Changing a nanobody against an Acinetobacter DUF2087 protein

The target, a DUF2087 domain-containing protein (possibly one domain of it): MNTTTSEITVHQQDLLVILQRLLKKKDFTLKNLKQEEFQTCLGLASLTIPSSQILNEKDVNQALKHWLNSTGSILWIDHVELRRTLIDYGFLHRNLAGNEYQRLQLLDKHPAKTYIDLLSTMDIDVTVFKIKQQLEQQKLERMNQHMKGAH

The starting nanobody: QVQLQESGGGLVQTGGSLRLSCKASGRTSRIARMAWSRQAPGKQREFVASIYVYSGITYYSGSVKGRFTVSRDNAKETVYLQMNDLKPEDSAVYYCAARVPSSSDADDDDYDYWGRGTQVTVSS

Every structure and binding effect described here was computed, not measured. Numbering is sequential along each chain, not an antibody scheme.

The site ran from the target's helical R84, D88 and Y89 across strand residues H93 and R94 to loops bearing L96, H110 and P111. Initially, the binder's R30, in CDR1, hydrogen-bonded to the target's Q35 and nearby backbone and lay against its F38. CDR2 covered the target's H93, L96 and the Y89/H110/P111 patch, while CDR3 met its R84, D88 and Y89. Each variant was built on the current lead, at first the starting nanobody, and compared with it.

1. In the Y54→L/Y59→F/P101→I variant, the binder's predicted hold on the target was much weaker. No reliable pose emerged. Y54 in CDR2 had hydrogen-bonded to the target's Q35 and rested on its Y89, H110 and P111. Leucine has neither hydroxyl nor flat ring, though any of the three changes could have mattered.

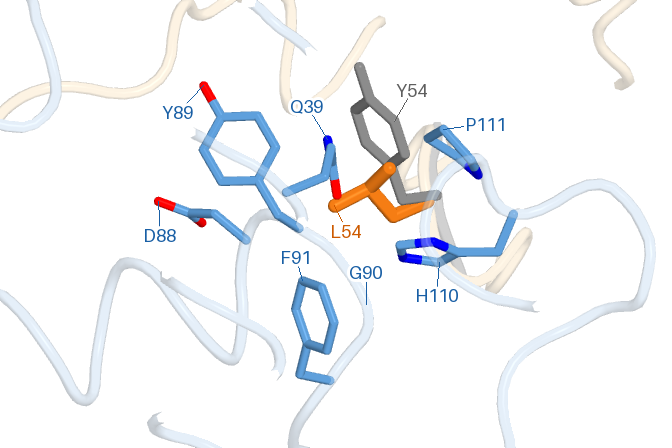
Y54→L on the earlier pose near the target's Y89, H110 and P111, with the old side chain gray, the new orange and target residues blue. Here and below, any dashes link polar atoms that lie close in one sampled model; the text follows the consensus of the predictions, so the two can differ.

2. For R30→H/Y52→D/S55→D, the predicted call was sharply reduced binding. The binder found no dependable placement. Histidine lacks the reach of R30, and aspartate at 52 replaced a ring lying against the target's D88, plausibly setting like charges together.

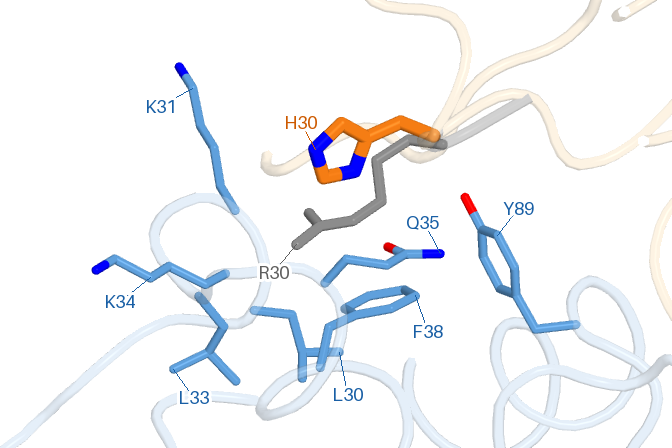
R30→H on the earlier pose near the target's L33, Q35 and F38.

3. The thing to know about R30→A/S55→G/P101→A is that it greatly weakened the modelled interaction. The pose was again uncertain. Alanine could not supply the side-chain hydrogen bonds of R30, and CDR3 lost a rigid proline that had sat on the target's D88 and Y89.

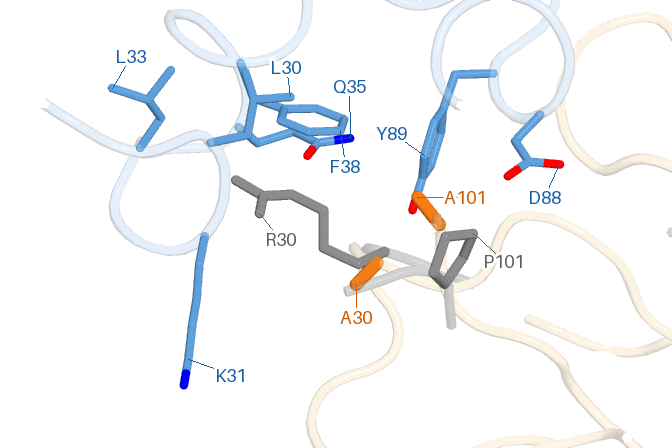
R30→A/P101→A on the earlier pose near the target's Q35, D88 and Y89.

4. The computed binding verdict on Y54→I/P101→L was much worsened. No trustworthy complex formed. Both positions had touched the target's Y89, and their rings may have fitted there better than branched chains, however hydrophobic.

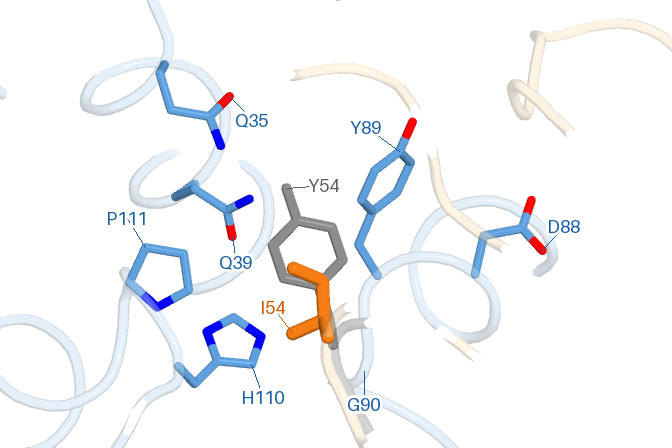
Y54→I on the earlier pose near the target's Y89, H110 and P111.

5. Y59→Q/S102→K/D105→Y was a predicted improvement and became the current lead. Y59 in CDR2 had touched only the target's L96. Glutamine kept that contact, added the target's H93 and hydrogen-bonded to its R94 backbone, as suits an amide beside a strand. In CDR3, Y105 traded a salt bridge with the target's R84 for a backbone hydrogen bond, and K102 made no lasting contact.

The pose shifted, bringing the binder's framework F47, Y52 and I57 against the target's L96, I87 and L104, respectively. R30 let go of the target's L33, Q35 and F38. No change could be credited alone.

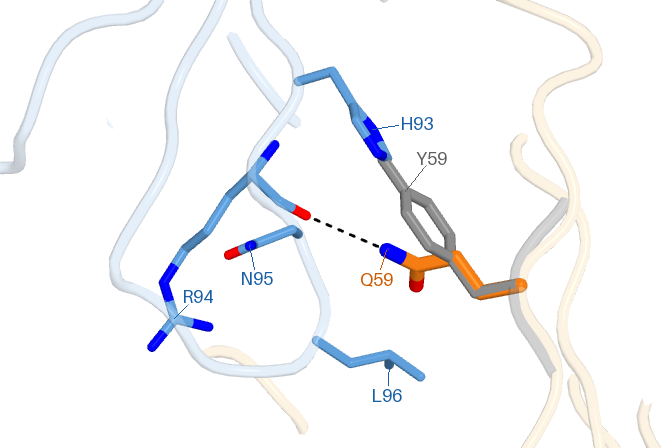
Y59→Q near the target's H93, R94 and L96, with the old binder laid onto the new pose.

6. With Q59→M/Y105→M, the modelled hold was weaker. M59 lay against the target's H93, N95 and L96 but lost the hydrogen bond to its R94 backbone. Both M105 and A106 made backbone hydrogen bonds with the target's R84, so the missing amide at 59 seemed the likelier cause.

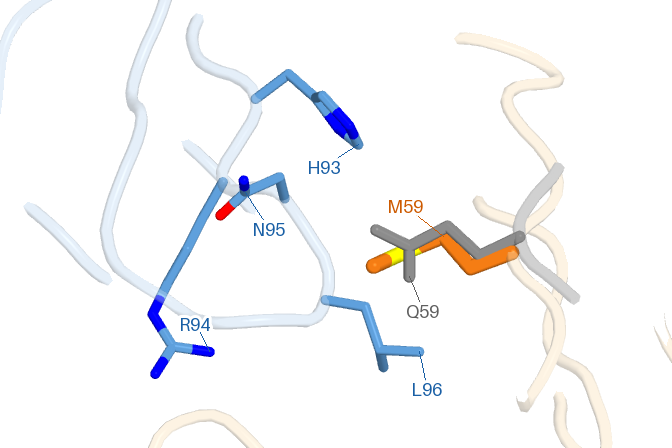
Q59→M near the target's H93, R94, N95 and L96.

7. The prediction for Y54→D/Y105→F was a steep fall in binding. No pose was credible. Position 105 lost only a hydroxyl, whereas 54 exchanged a broad ring for a small charge, probably a poor partner for the target's Y89 and P111.

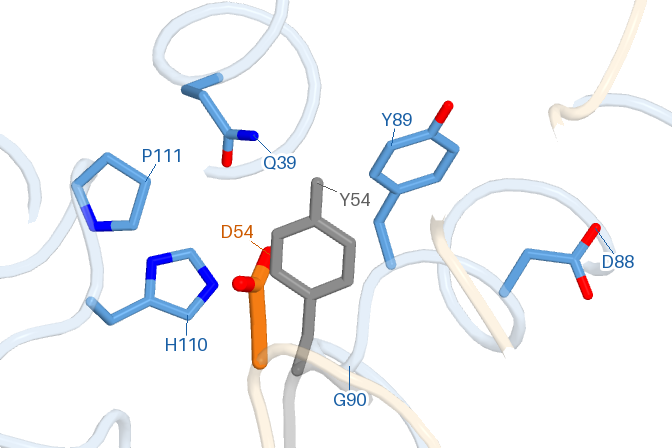
Y54→D near the target's Y89, H110 and P111.

8. Q59→Y/Y105→S greatly weakened the predicted interaction. Tyrosine at 59 again touched only the target's L96, and S105 merely grazed its R84. The binder's F47 and I57 lost the target's L96 and L104. R30 recovered its old contacts, evidently without compensating.

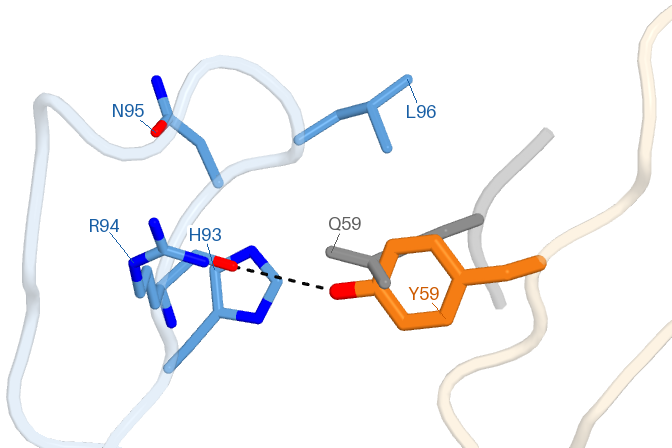
Q59→Y near the target's H93, R94 and L96.

9. For I57→G/A106→V/D108→S, the computed verdict was far worse binding. Glycine gave up the packing of I57 on the target's H93 and L104. In CDR3, neutral S108 could not keep the salt bridges to the target's R84 and R94, and V106 hardly made contact. The pose moved: Y52 gained contacts, but Q59 lost its backbone partner.

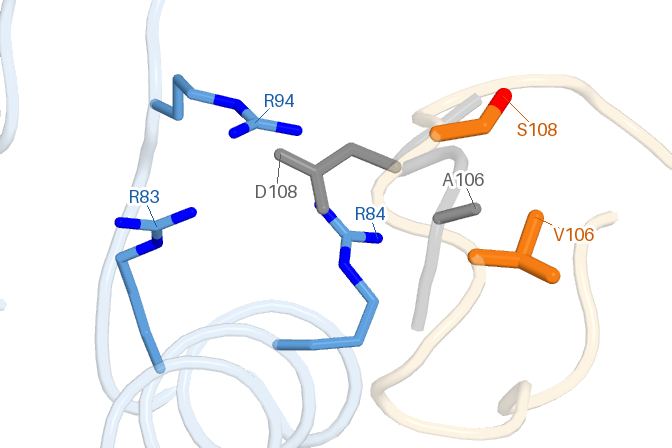
D108→S/A106→V near the target's R83, R84 and R94.

10. Q59→Y/D107→S/D108→E was predicted to be a large impairment. E108 kept both salt bridges, and D107 had only brushed the target's R84. Suspicion therefore fell on Y59, which again lacked the hydrogen bond to the target's R94, while F47 left its L96.

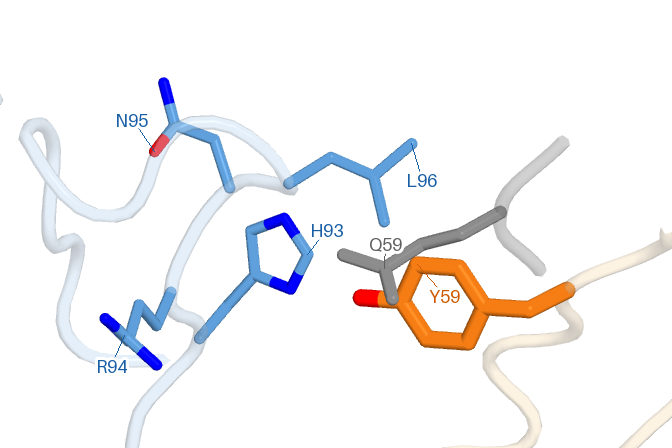
Q59→Y near the target's H93, R94, N95 and L96.

11. In the Y54→R/Q59→Y variant, the expected hold was much weaker. Unlike the preceding variants that restored Y59, this one had no reliable pose. That suggested a further cost from putting flexible, charged arginine on the target's Y89/H110/P111 patch.

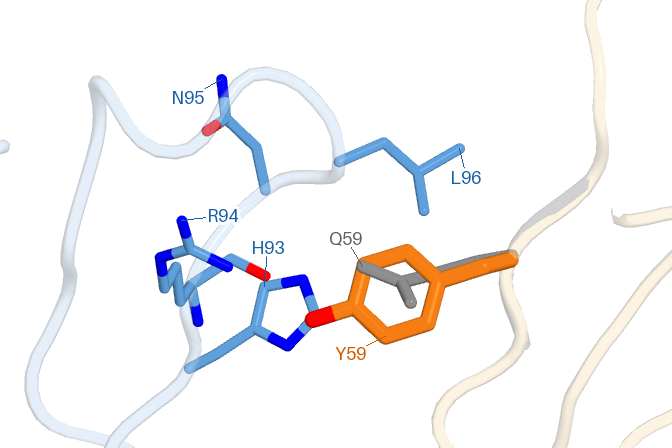
Q59→Y on the earlier pose near the target's H93, R94 and L96.

12. For A32→L/Y54→R/A106→M, the predicted call was greatly reduced binding. The placement was unresolved. Besides the loss of the ring at 54, leucine may have crowded the spot where small A32, in CDR1, met the target's D88.

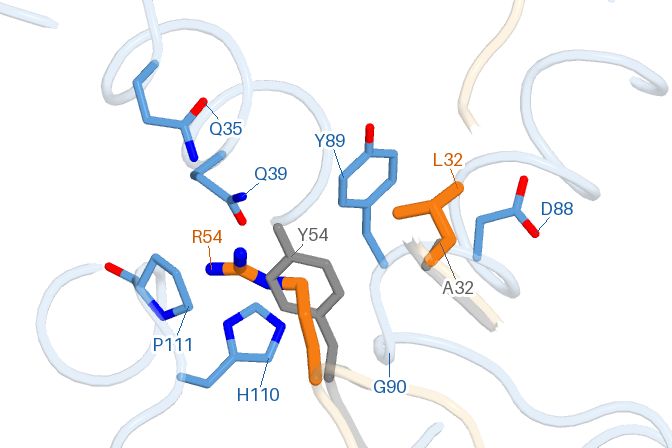
Y54→R/A32→L on the earlier pose near the target's D88, Y89 and P111.

13. Q59→Y/Y105→D markedly weakened the modelled interaction. Both starting residues were back, yet D105 did not regain its salt bridge to the target's R84. Y59 touched only the target's L96, and the binder again exchanged F47 and I57 packing for R30 contacts.

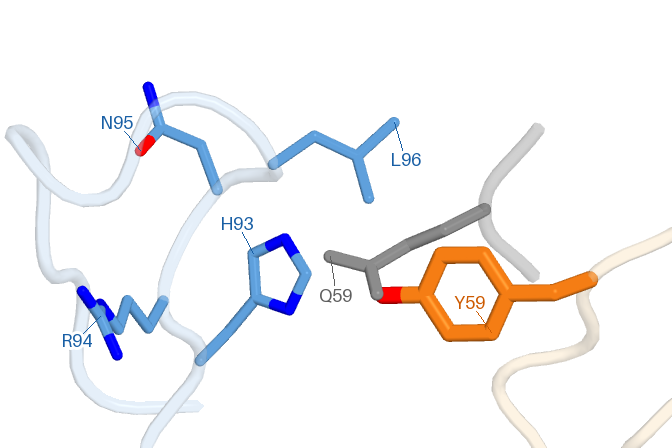
Q59→Y beside the target's H93, R94 and L96.

14. The computed verdict on Y54→R/D108→R was much worsened binding. No convincing pose remained. Beyond the change at 54, reversing the charge at 108 would be expected to turn attraction to the target's R84 and R94 into repulsion.

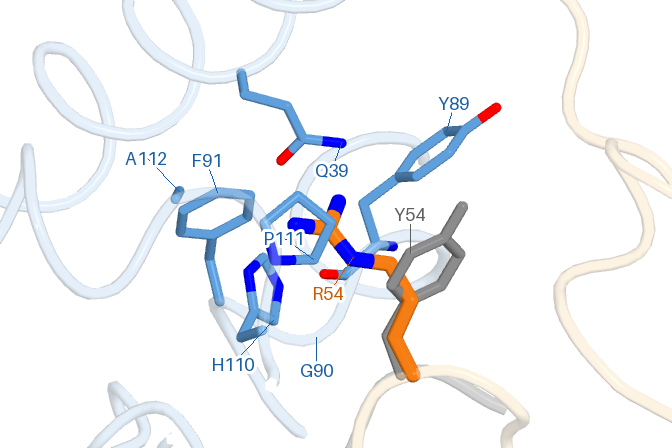
Y54→R on the earlier pose near the target's Y89, H110 and P111.

15. P101→L/D108→E was a predicted impairment. L101 still lay on the target's D88 and Y89, so leucine here was compatible with docking, which pointed toward position 54 in variant 4. E108 bridged to the target's R94 but no longer its R84. Since glutamate had kept both in variant 10, its length alone was an incomplete explanation, and losing proline's stiffness may have contributed.

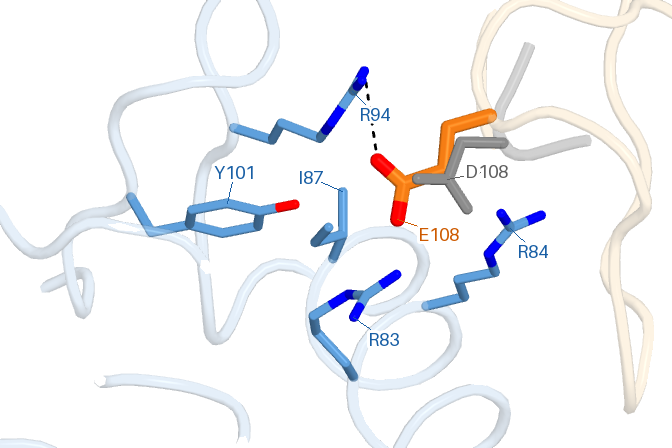
D108→E near the target's R83, R84 and R94.

16. With Y54→L/R99→E, the predicted hold was far weaker. The binder could not be placed with confidence. R99 in CDR3 had formed a salt bridge with the target's D88, which glutamate should repel, although it might have eased repulsion from the target's nearby R84. The ring at 54 was also gone.

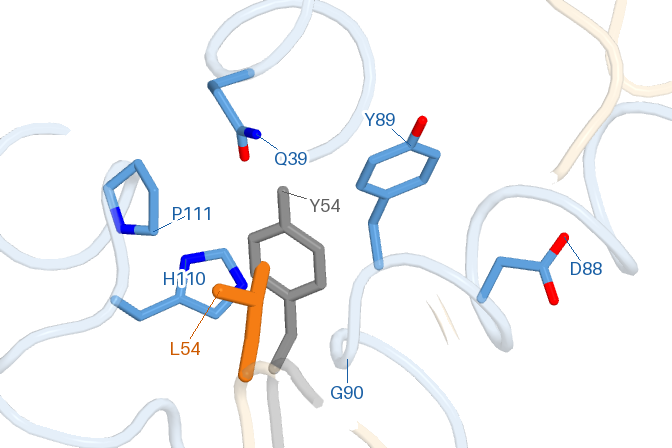
Y54→L on the earlier pose near the target's D88, Y89 and P111.

17. For S104→R/Y105→S, the predicted call was enhanced binding, and this became the current lead. S105 kept the backbone hydrogen bond to the target's R84, and position 104 had no stable contact before or after, so the contacts did not explain the gain. Serine's presence here did suggest that Q59→Y had driven the loss in variant 8.

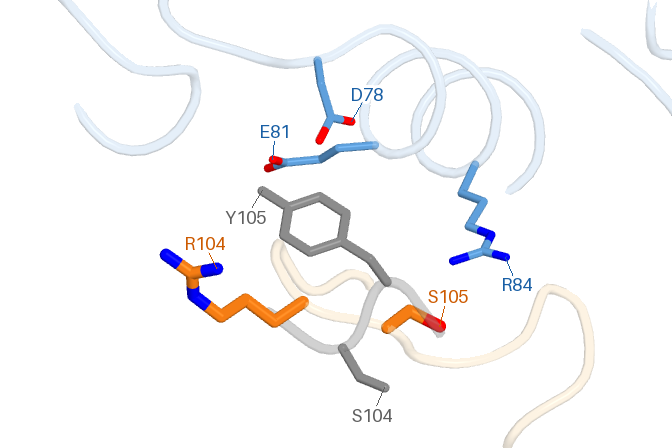
Y105→S/S104→R near the target's D78, E81 and R84.

18. Q59→S/D107→Q greatly weakened the predicted interaction. Q59 had been hydrogen-bonding to the target's H93 as well as its R94 backbone. Serine, probably too short, held neither, while position 107 still only skimmed the target's R84. The pose shifted, F47 and Y52 lost packing, and R30 contacts returned.

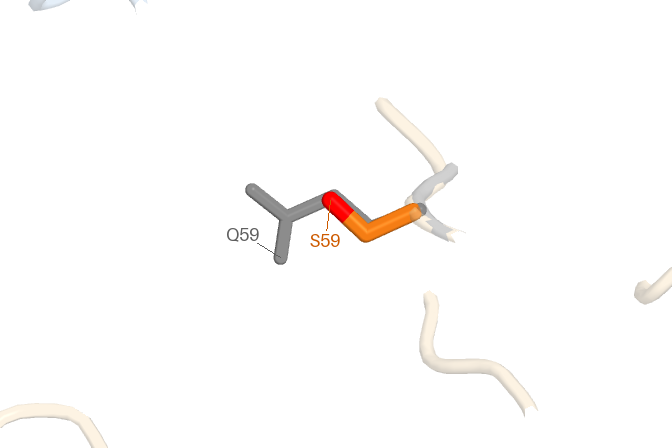
Q59→S with the old binder laid onto the new pose and no target residue near enough to draw.

The best design overall was variant 17, carrying Y59→Q/S102→K/S104→R/D105→S relative to the start. It was predicted to bind far better, with a confidently modelled interface.

Its sequence: QVQLQESGGGLVQTGGSLRLSCKASGRTSRIARMAWSRQAPGKQREFVASIYVYSGITQYSGSVKGRFTVSRDNAKETVYLQMNDLKPEDSAVYYCAARVPKSRSADDDDYDYWGRGTQVTVSS

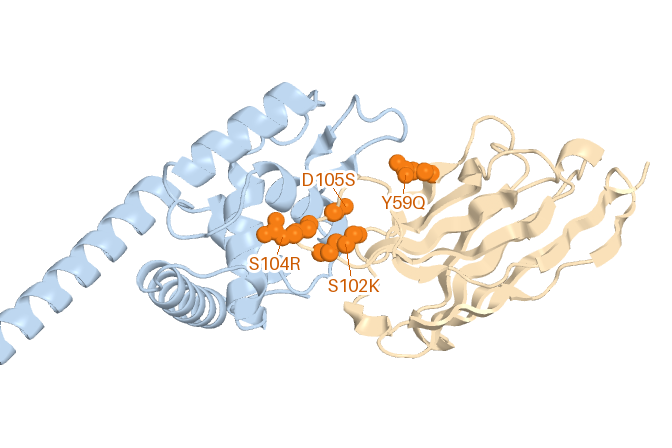
The final complex, with the target pale blue, the binder pale orange and side chains that differ from the start as orange spheres.

Against this target, the predictions favored glutamine at binder position 59, long and polar enough to bond with the target's H93 and R94 backbone. They favored tyrosine at 54 on the target's Y89, H110 and P111; every variant replacing it lost its pose, though none changed it alone. Around these, the binder's F47, Y52 and I57 supplied packing on the target's L96, I87, H93 and L104, with small A32 and rigid P101 against its D88.

The favored charges were complementary: the binder's R99 faced the target's D88, its D108 the target's R83, R84 and R94, and its D109 the target's R94. Position 105 bonded through backbone and needed no large side chain. The predictions argued against tyrosine, methionine or serine at 59, aliphatic or charged residues at 54, reversed charges at 99 or 108, and recovering R30 contacts at the expense of the packing around the target's L96.